The target is a GCN5-related N-acetyltransferase from Catenulispora.

Target sequence: MGKVSYRYAHIEDLDAPTIYALLRLRQEVFIVEWGSSHLDIDGRDTEPSSVHLWAERDGDVLAAVRVVQESDDTLRIERLATRFGARGRGIAGRLLDYAVKMAGERRLLIDVPTALEPWAERFGFARAGDPFIAEGVQQVTMTH

The site includes a helical stretch from Thr114 to Arg122, the adjacent Pro113, a loop around Arg87 and Gly88, and the segment from Glu135 to Gln138. Glu33, Trp34 and Phe84 complete it. The binder is a nanobody, and both chains are numbered sequentially.

Starting nanobody: EVQLVESGGGLVQAGGSLRLSCVASGIISSLDPAAWYRQPPGNERDWVATIIDDGTFYADSVKGRFTVSRDNAKNTLYLQMNSLEPEDTATYYCWDLRHSIWGQGTLVTVSS

Structure prediction before any mutation:
Amino acid sequence: MGKVSYRYAHIEDLDAPTIYALLRLRQEVFIVEWGSSHLDIDGRDTEPSSVHLWAERDGDVLAAVRVVQESDDTLRIERLATRFGARGRGIAGRLLDYAVKMAGERRLLIDVPTALEPWAERFGFARAGDPFIAEGVQQVTMTH
Amino acid sequence: EVQLVESGGGLVQAGGSLRLSCVASGIISSLDPAAWYRQPPGNERDWVATIIDDGTFYADSVKGRFTVSRDNAKNTLYLQMNSLEPEDTATYYCWDLRHSIWGQGTLVTVSS
């Protein structure tokens, strides 16, 4: 069994099989597992400034996250998904660490349910604003 | 459809211990991320503990006394509560992020 590798790229540097695999994982997690009726593929996956980060092993995508441009100096983490069989191994946290490194001096935002706020703090994020309700869940924006 | 069933609550003397269980049922149920909340009588629901990925996290009021854990083979989330205090009296709920659902709750009453 091979080692987990962490990769990232803009859309122009992704081949069709890779972007297909990332979107398939998101469909598996958000639509099939979570039962979400919200549009997951929302047109932002192909923005030139968007970055896809993912974990893979032996050619299989284990986890993925998307970073989109919010403004000139601000990025936002979205669409964090980990395959069911790959959970509990710190992979999602490693993706956050890589997103922080990729962002550099730019401001990096993430919206998390308030129950996950302490987890995000482990990676250097801090609360940036008041909690709000989204999709029936209390959430908070956090910044790095 | 996913359902959560909490159990293990009851009446206990201060200083005692209880172990709560939350059994998840359904086709896809990983309890990751998952959390425990509690609702004291007449108050809002407060966060208690979270398990996510390879980490566990606790509210300051329960650190060192409570331990959250998970048995994936049994689709069960646990909360081990030690050194219980009257302030821990509440209905305890488990929460599963992926399905945005709550269990029915299990009542814990701590008497002095």
């Amino acid at each position: 069994m091979g080692k987990v590798s962490y990769r990232y790229a803009h859309i122009e540097d992704l081949d069709a099989p890779t972007i297909y695999a990332l979107l398939r994982l998101r469909q598996e997690v958000f639509i099939v597992e979570w039962g979400s009726s919200h549009l997951d593929i929302d047109g932002r996956d192909t923005e030139p400034s968007s970055v896809h980060l993912w974990a893979e092993r032996d050619g299989d995508v284990l986890a993925a996250v998307r970073v989109v441009q919010e403004s000139d100096d601000t990025l936002r983490i979205e669409r964090l998904a980990t395959r069911f069989g790959a959970r509990g191994r710190g992979i999602a946290g490693r993706l956050l660490d890589y997103a922080v490194k990729m962002a550099g001096e730019r401001r990096l935002l993430i919206d998390v349910p308030t129950a996950l706020e302490p987890w995000a703090e482990r990676f250097g994020f801090a609360r940036a604003g008041d909690p709000f309700i989204a999709e029936g869940v209390q959430q908070v924006t956090m910044t790095h | 459809e996913v359902q959560l069933v909490e159990s293990g609550g009851g009446l206990v003397q201060a200083g005692g211990s209880l172990r709560l269980s939350c059994v998840a049922s359904g086709i896809i149920s990983s309890l990751d991320p998952a959390a425990w909340y509690r609702q004291p009588p007449g108050n809002e629901r407060d966060w208690v503990a979270t398990i996510i990925d390879d980490g566990t996290f606790y509210a300051d009021s329960v650190k060192g006394r409570f331990t959250v854990s998970r048995d994936n083979a049994k689709n069960t989330l646990y909360l081990q509560m030690n050194s219980l205090e009257p302030e821990d009296t509440a209905t305890y709920y488990c929460w599963d992020l992926r399905h945005s659902i709550w269990g029915q709750g299990t009542l814990v009453t701590v008497s002095s």

The structures, like all the gains, losses and neutral effects described here, are computational estimates rather than measurements. Each round is compared with the parent sequence, the best design up to that point.

What does S29N do in CDR1, where Ser29 only grazes the target's Phe84? The change is predicted to be neutral, and the parent sequence stays. Asn29 makes the same marginal contact, which suggests that this position contributes little.

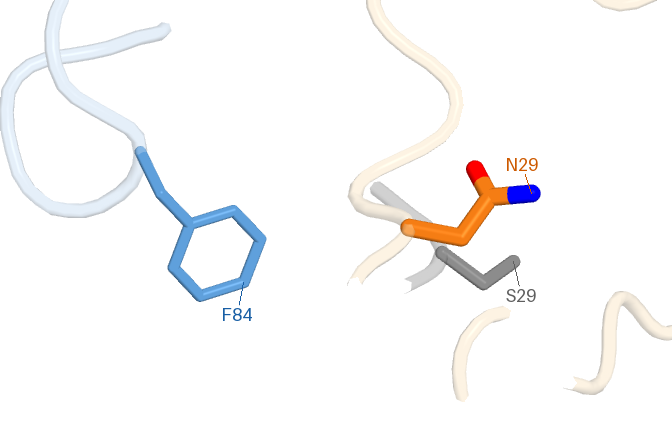
S29N beside target Phe84, with the old side chain in gray, the new one in orange and the target in blue. Only one of the repeated predictions is pictured each time, with dashes for its possible hydrogen bonds; the text goes by what most predictions agree on, which may be fewer bonds.

What if the same serine takes a long, charged side chain, as in S29R? Predicted binding is essentially unchanged, and the serine stays. Arg29 reaches the target's Glu33, but binder Arg98 stops packing there, so one contact may simply replace another.

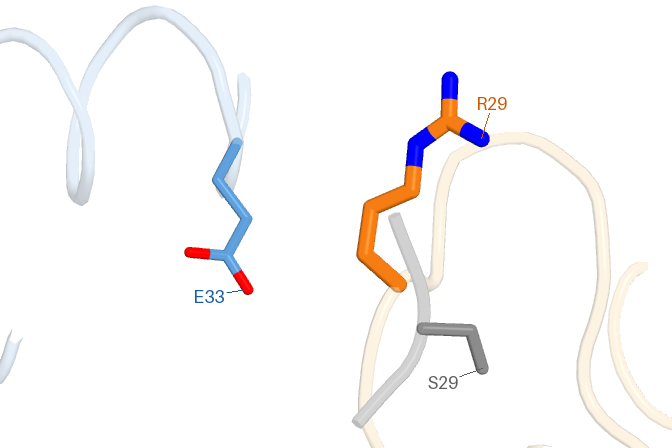
S29R shown with target Glu33.

How does P33S fare, given that this CDR1 proline rests against the target's Leu116? It is predicted to weaken binding and is dropped. Ser33 finds no stable partner, and binder Ser30 and Asp53 lose hydrogen bonds to target Arg87 and Arg89. The rigid proline may help shape CDR1 as well as supplying a nonpolar contact.

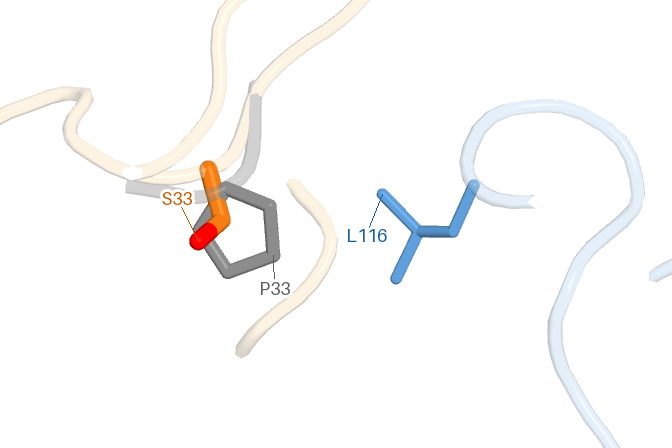
P33S shown with target Leu116.

What follows from F57T, which replaces a CDR2 ring lying against the target's Pro118, Trp119 and Arg122? The change is predicted to be strongly deleterious and is discarded. No reliable binding geometry emerges. Threonine is probably too small to cover the surface that phenylalanine spans.

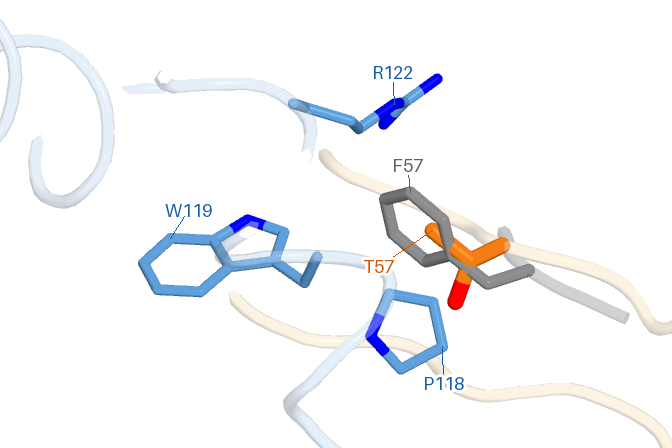
F57T shown with target Pro118, Trp119 and Arg122.

How does P33D, an acid in place of the proline on target Leu116, affect the design? It is predicted to impair binding, so Pro33 remains. Asp33 makes no lasting contact, the same hydrogen bonds disappear as with serine, and binder Leu97 leaves target Pro113. Neither polar replacement seems able to supply proline's shape or packing.

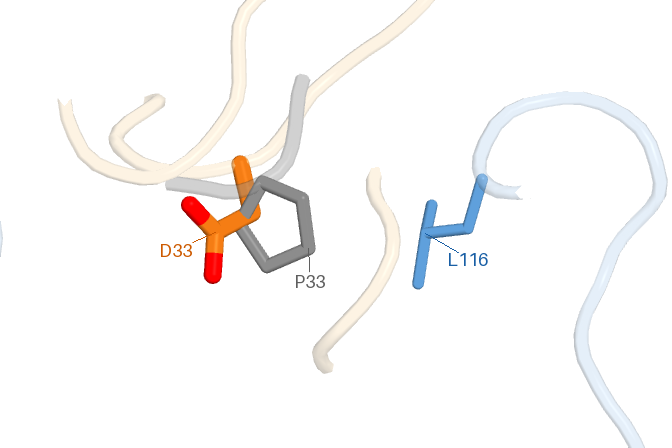
P33D shown with target Leu116.

What about I52R+S100T? Ile52 in CDR2 sits against the target's Leu116 and Trp119, while Ser100 in CDR3 brushes its Glu135 and Val137. The pair is predicted to weaken binding and is not kept. Arg52 retains only Trp119, Thr100 has no steady partner, and binder Asp53 loses bonds to the target's backbone. A charge may suit this hydrophobic patch poorly, though the round cannot separate the two changes.

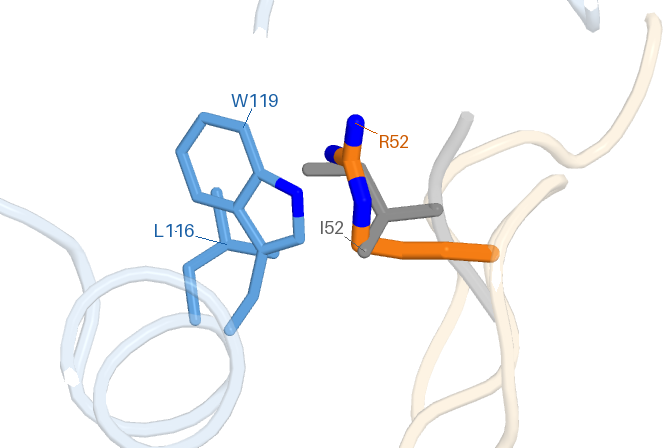
I52R shown with target Leu116 and Trp119.

What comes of D53E+L97W? Asp53 in CDR2 hydrogen-bonds to the backbone of target Gly88, Arg89 and Gly90, and Leu97 in CDR3 contacts target Pro113. Together the changes are predicted to be deleterious, and both are dropped. Trp97 adds contacts with target Trp34 and Leu116, but Glu53 keeps only the Gly90 hydrogen bond, and binder Ser30 loses its contacts. The longer acid may fit the loop less well, although the bulky tryptophan could also be responsible.

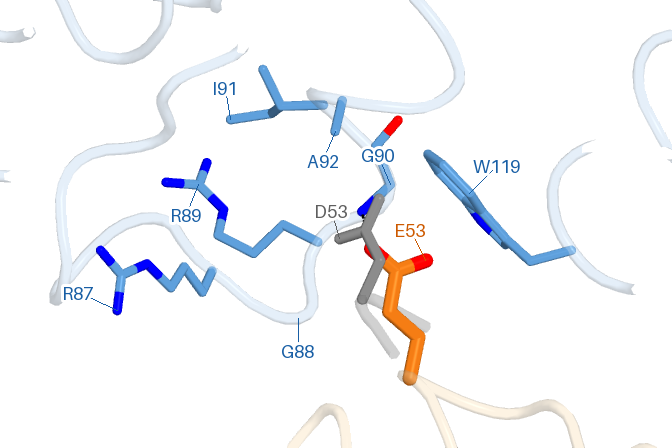
D53E shown with target Arg87 through Ala92 and Trp119.

What is the effect of W95R, at a CDR3 tryptophan that covers the target's Pro113 and Ala115? It is predicted to impair binding severely and is rejected. The variant cannot be placed on the target with confidence. A likely cause is the exchange of a broad ring for a charge against nonpolar residues.

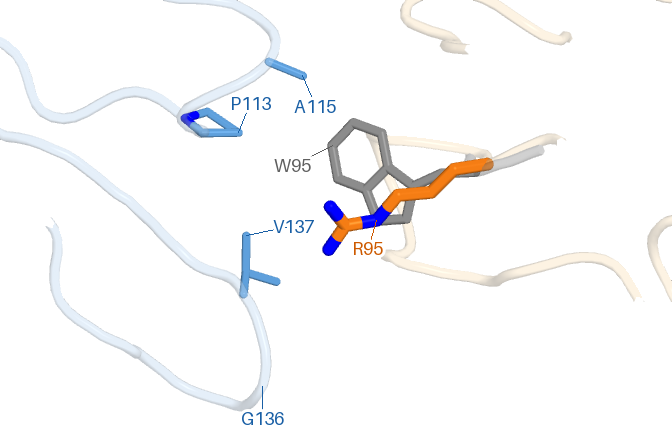
W95R shown with target Pro113, Ala115, Gly136 and Val137.

How does L97I fare, reshaping the side chain that meets target Pro113? The predicted effect is neutral, and the leucine stays. Ile97 keeps that contact and also reaches target Leu116, so either aliphatic shape appears adequate.

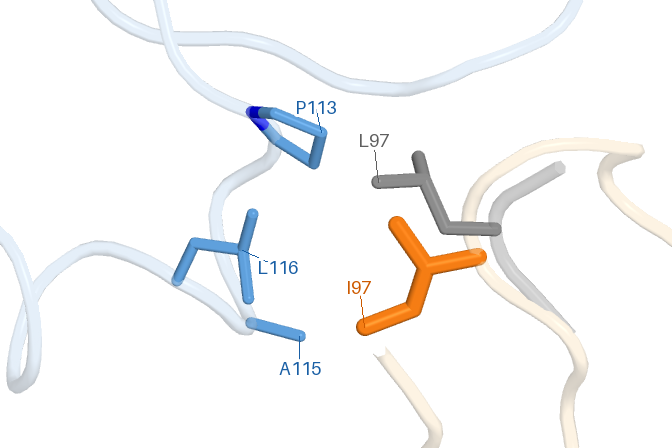
L97I shown with target Pro113, Ala115 and Leu116.

What happens with S30Q+D53G? Ser30 in CDR1 touches target Phe84 and hydrogen-bonds to Arg87, while binder Asp53 holds the backbone of the target loop. This combination is predicted to weaken binding greatly and is discarded. There is no dependable model of its contacts. Glycine cannot replace the aspartate's side-chain bonds, which is a plausible cause, but Gln30 may contribute.

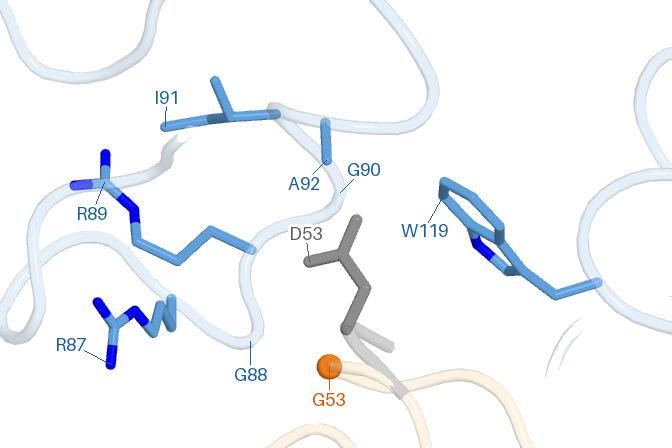
D53G, laid onto the parent's pose, with target Arg87 through Ala92 and Trp119.

What does A35L do at the end of CDR1, where Ala35 only just reaches the target's Ala115? It is predicted to be deleterious, and the alanine is retained. Leu35 gets no better contact, while binder framework residues Tyr37 and Trp47 lose their packing on Ala115, and Trp47 also leaves target Pro118. The extra bulk probably displaces these neighbors.

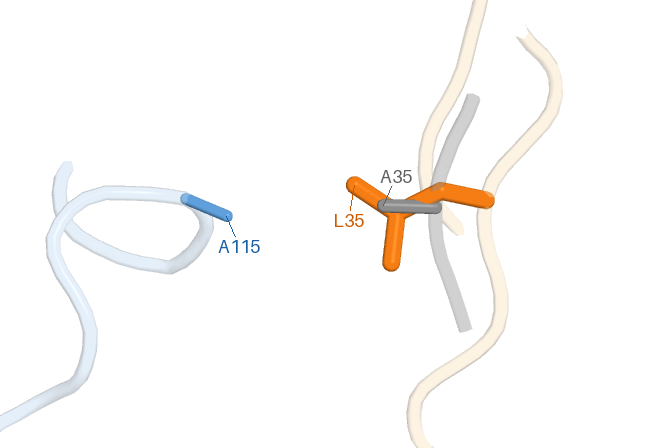
A35L shown with target Ala115.

What if D53Q alone replaces the aspartate bonded to the target loop? A large loss of binding is predicted, so Asp53 stays. The complex has no convincing arrangement. Glutamine is longer and uncharged, whereas a short carboxylate is likely well suited to accepting hydrogen bonds from a run of backbone NH groups.

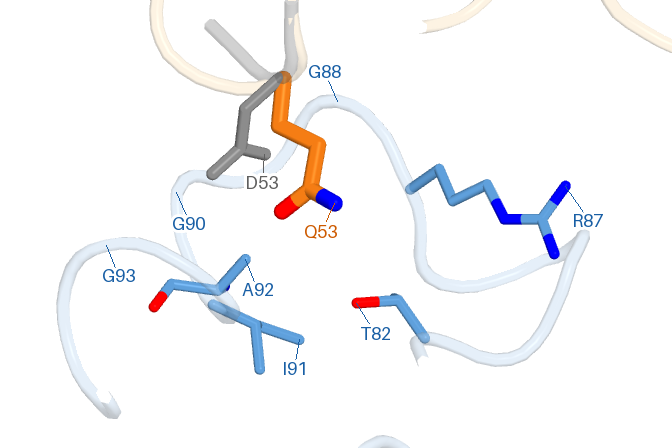
D53Q, laid onto the parent's pose, with target residues including Arg87, Gly88 and Gly90.

How does the design respond to R98N? Arg98 in CDR3 forms a salt bridge with target Glu33 and lies against Trp34 and the like-charged Arg87. The change is predicted to be neutral and is not adopted. Asn98 bonds through its backbone to target Trp34, and binder His99 now packs against Glu33. These contacts, along with relief of charge repulsion, may offset the lost salt bridge.

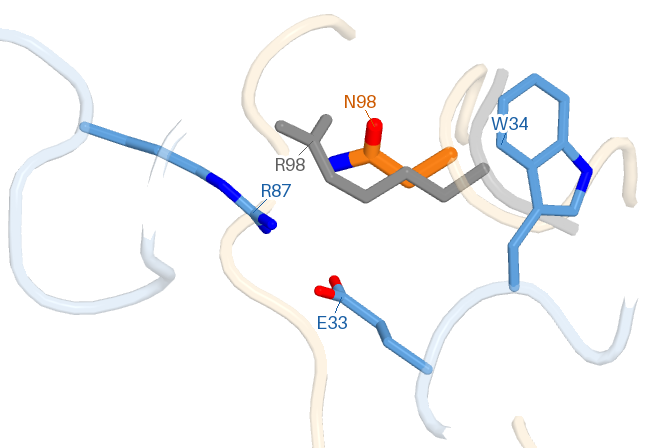
R98N shown with target Glu33, Trp34 and Arg87.

What does S30D do at the serine that meets target Phe84 and Arg87? It is predicted to improve binding and enters the parent sequence. Asp30 packs against both residues and forms a salt bridge with Arg87. That attraction apparently outweighs the nearby negative charge of target Glu33.

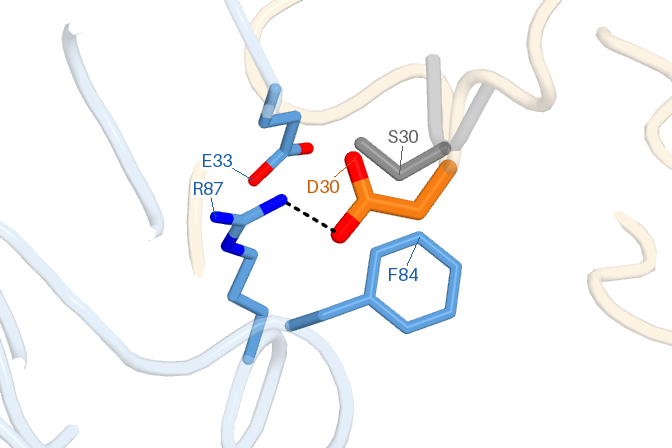
S30D shown with target Glu33, Phe84 and Arg87.

What follows from D53L, now that Asp53 bonds to the backbone of target Arg89, Gly90 and Gly93? The change is predicted to be severely deleterious and is dropped. No trustworthy pose is found. Leucine branches like aspartate, but its side chain cannot hydrogen-bond, which suggests that shape alone is insufficient here.

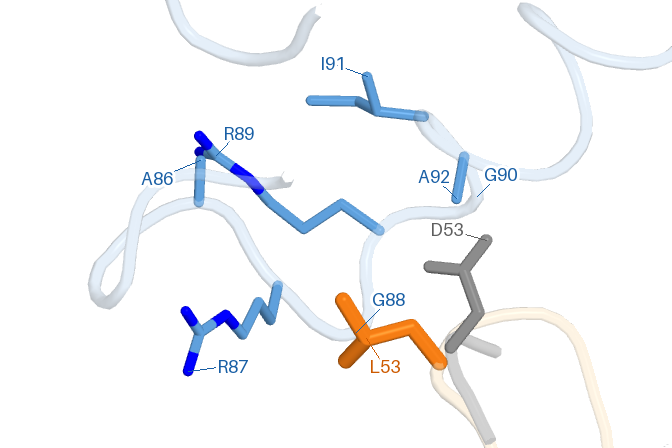
D53L, laid onto the parent's pose, with target Ala86 through Ala92.

What about D32G in CDR1, where Asp32 leans on target Arg87 and bonds to the backbone of Gly88? It is predicted to impair binding, leaving the parent sequence as it is. Gly32 has no stable contact, binder Ile52 leaves target Leu116, and binder Asp53 loses bonds to the loop. A side chain here may help to seat CDR2.

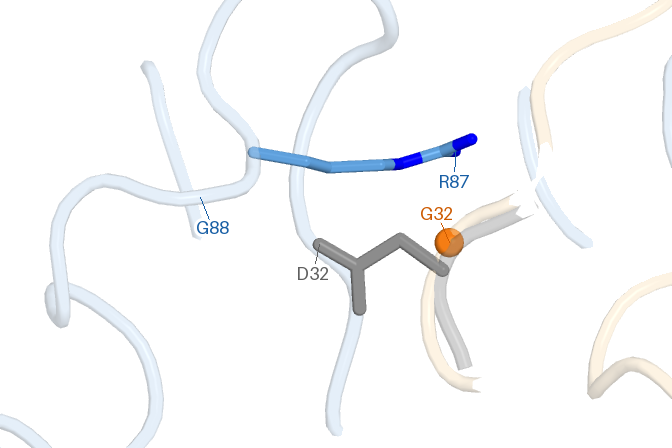
D32G shown with target Arg87 and Gly88.

How does D32Y+S100N fare, replacing that same aspartate and a serine that skims target Gly136 and Val137? The pair is predicted to strengthen binding, and both changes are carried forward. Tyr32 lies against target Arg87 and Gly88, while Asn100 bonds to the backbone of Gly136 and packs against Val137. The ring, the longer polar side chain or both could explain the gain.

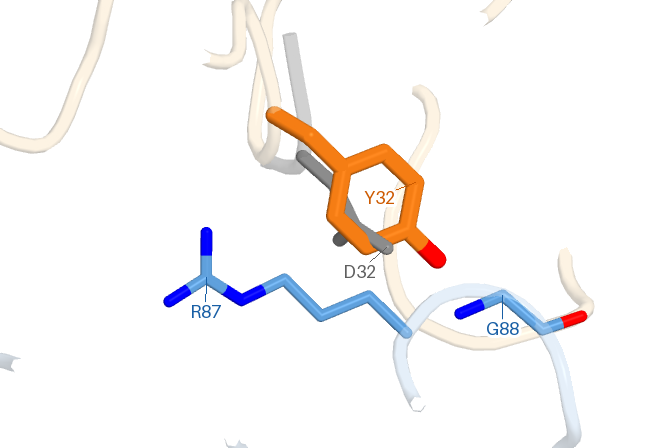
D32Y shown with target Arg87 and Gly88.

What does G55S do in CDR2, where Gly55 hardly meets the target's Arg122? It is predicted to be beneficial and is kept. Ser55 hydrogen-bonds to Arg122, and binder Tyr37 gains bonds to target Thr114 and Ala115. These additions seem to outweigh losses at target Arg87, which gives up its salt bridge to Asp30 and its packing with Tyr32.

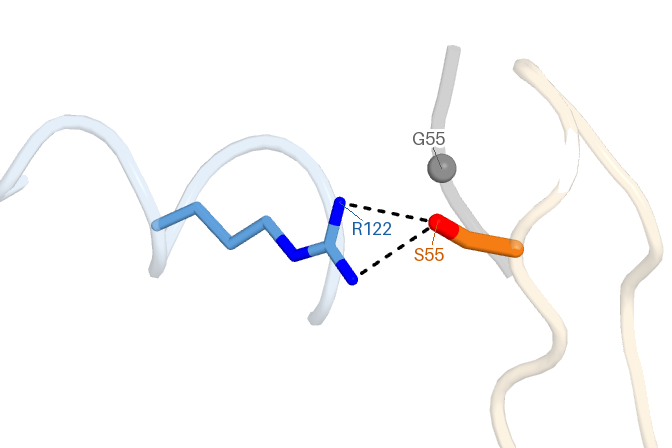
G55S shown with target Arg122.

The best design carries S30D+D32Y+G55S+S100N. It is predicted to bind far better than the starting nanobody, and its interface is modelled with confidence.

Final sequence: EVQLVESGGGLVQAGGSLRLSCVASGIISDLYPAAWYRQPPGNERDWVATIIDDSTFYADSVKGRFTVSRDNAKNTLYLQMNSLEPEDTATYYCWDLRHNIWGQGTLVTVSS

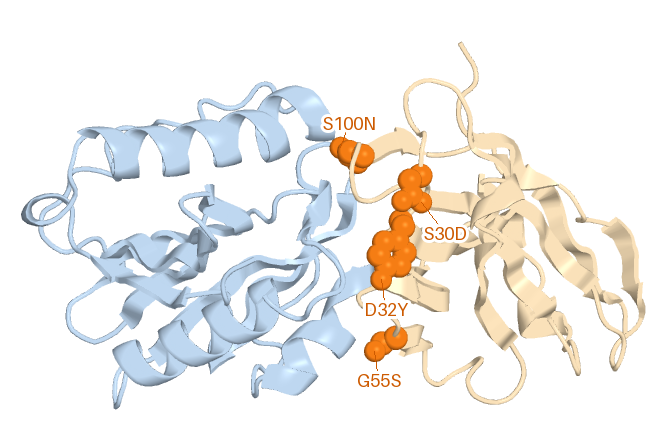
The final complex, with the target in pale blue, the binder in pale orange and the side chains that differ from the start as orange spheres.

Against this target, the predictions favor a hydrophobic core with well-placed polar groups around it. Binder Phe57 and Trp95 supply large rings for the target surface between Pro113 and Arg122, supported by binder Ile52, framework Tyr37 and Trp47, and leucine or isoleucine at position 97. Binder position 53 favors aspartate, whose short acidic side chain meets the backbone around target Gly88; every variant that replaces it is predicted to bind more weakly.

Around this core, the predictions favor aspartate at binder position 30, although its salt bridge does not persist in the final model, a small hydrogen-bonding side chain at 55, and Tyr32 together with Asn100. Binder positions 29 and 98 tolerate the replacements tried. The changes to avoid are shrinking Phe57, putting a charge at 95, swapping Pro33 for a small polar residue, adding bulk at 35 and removing the side chain at 32.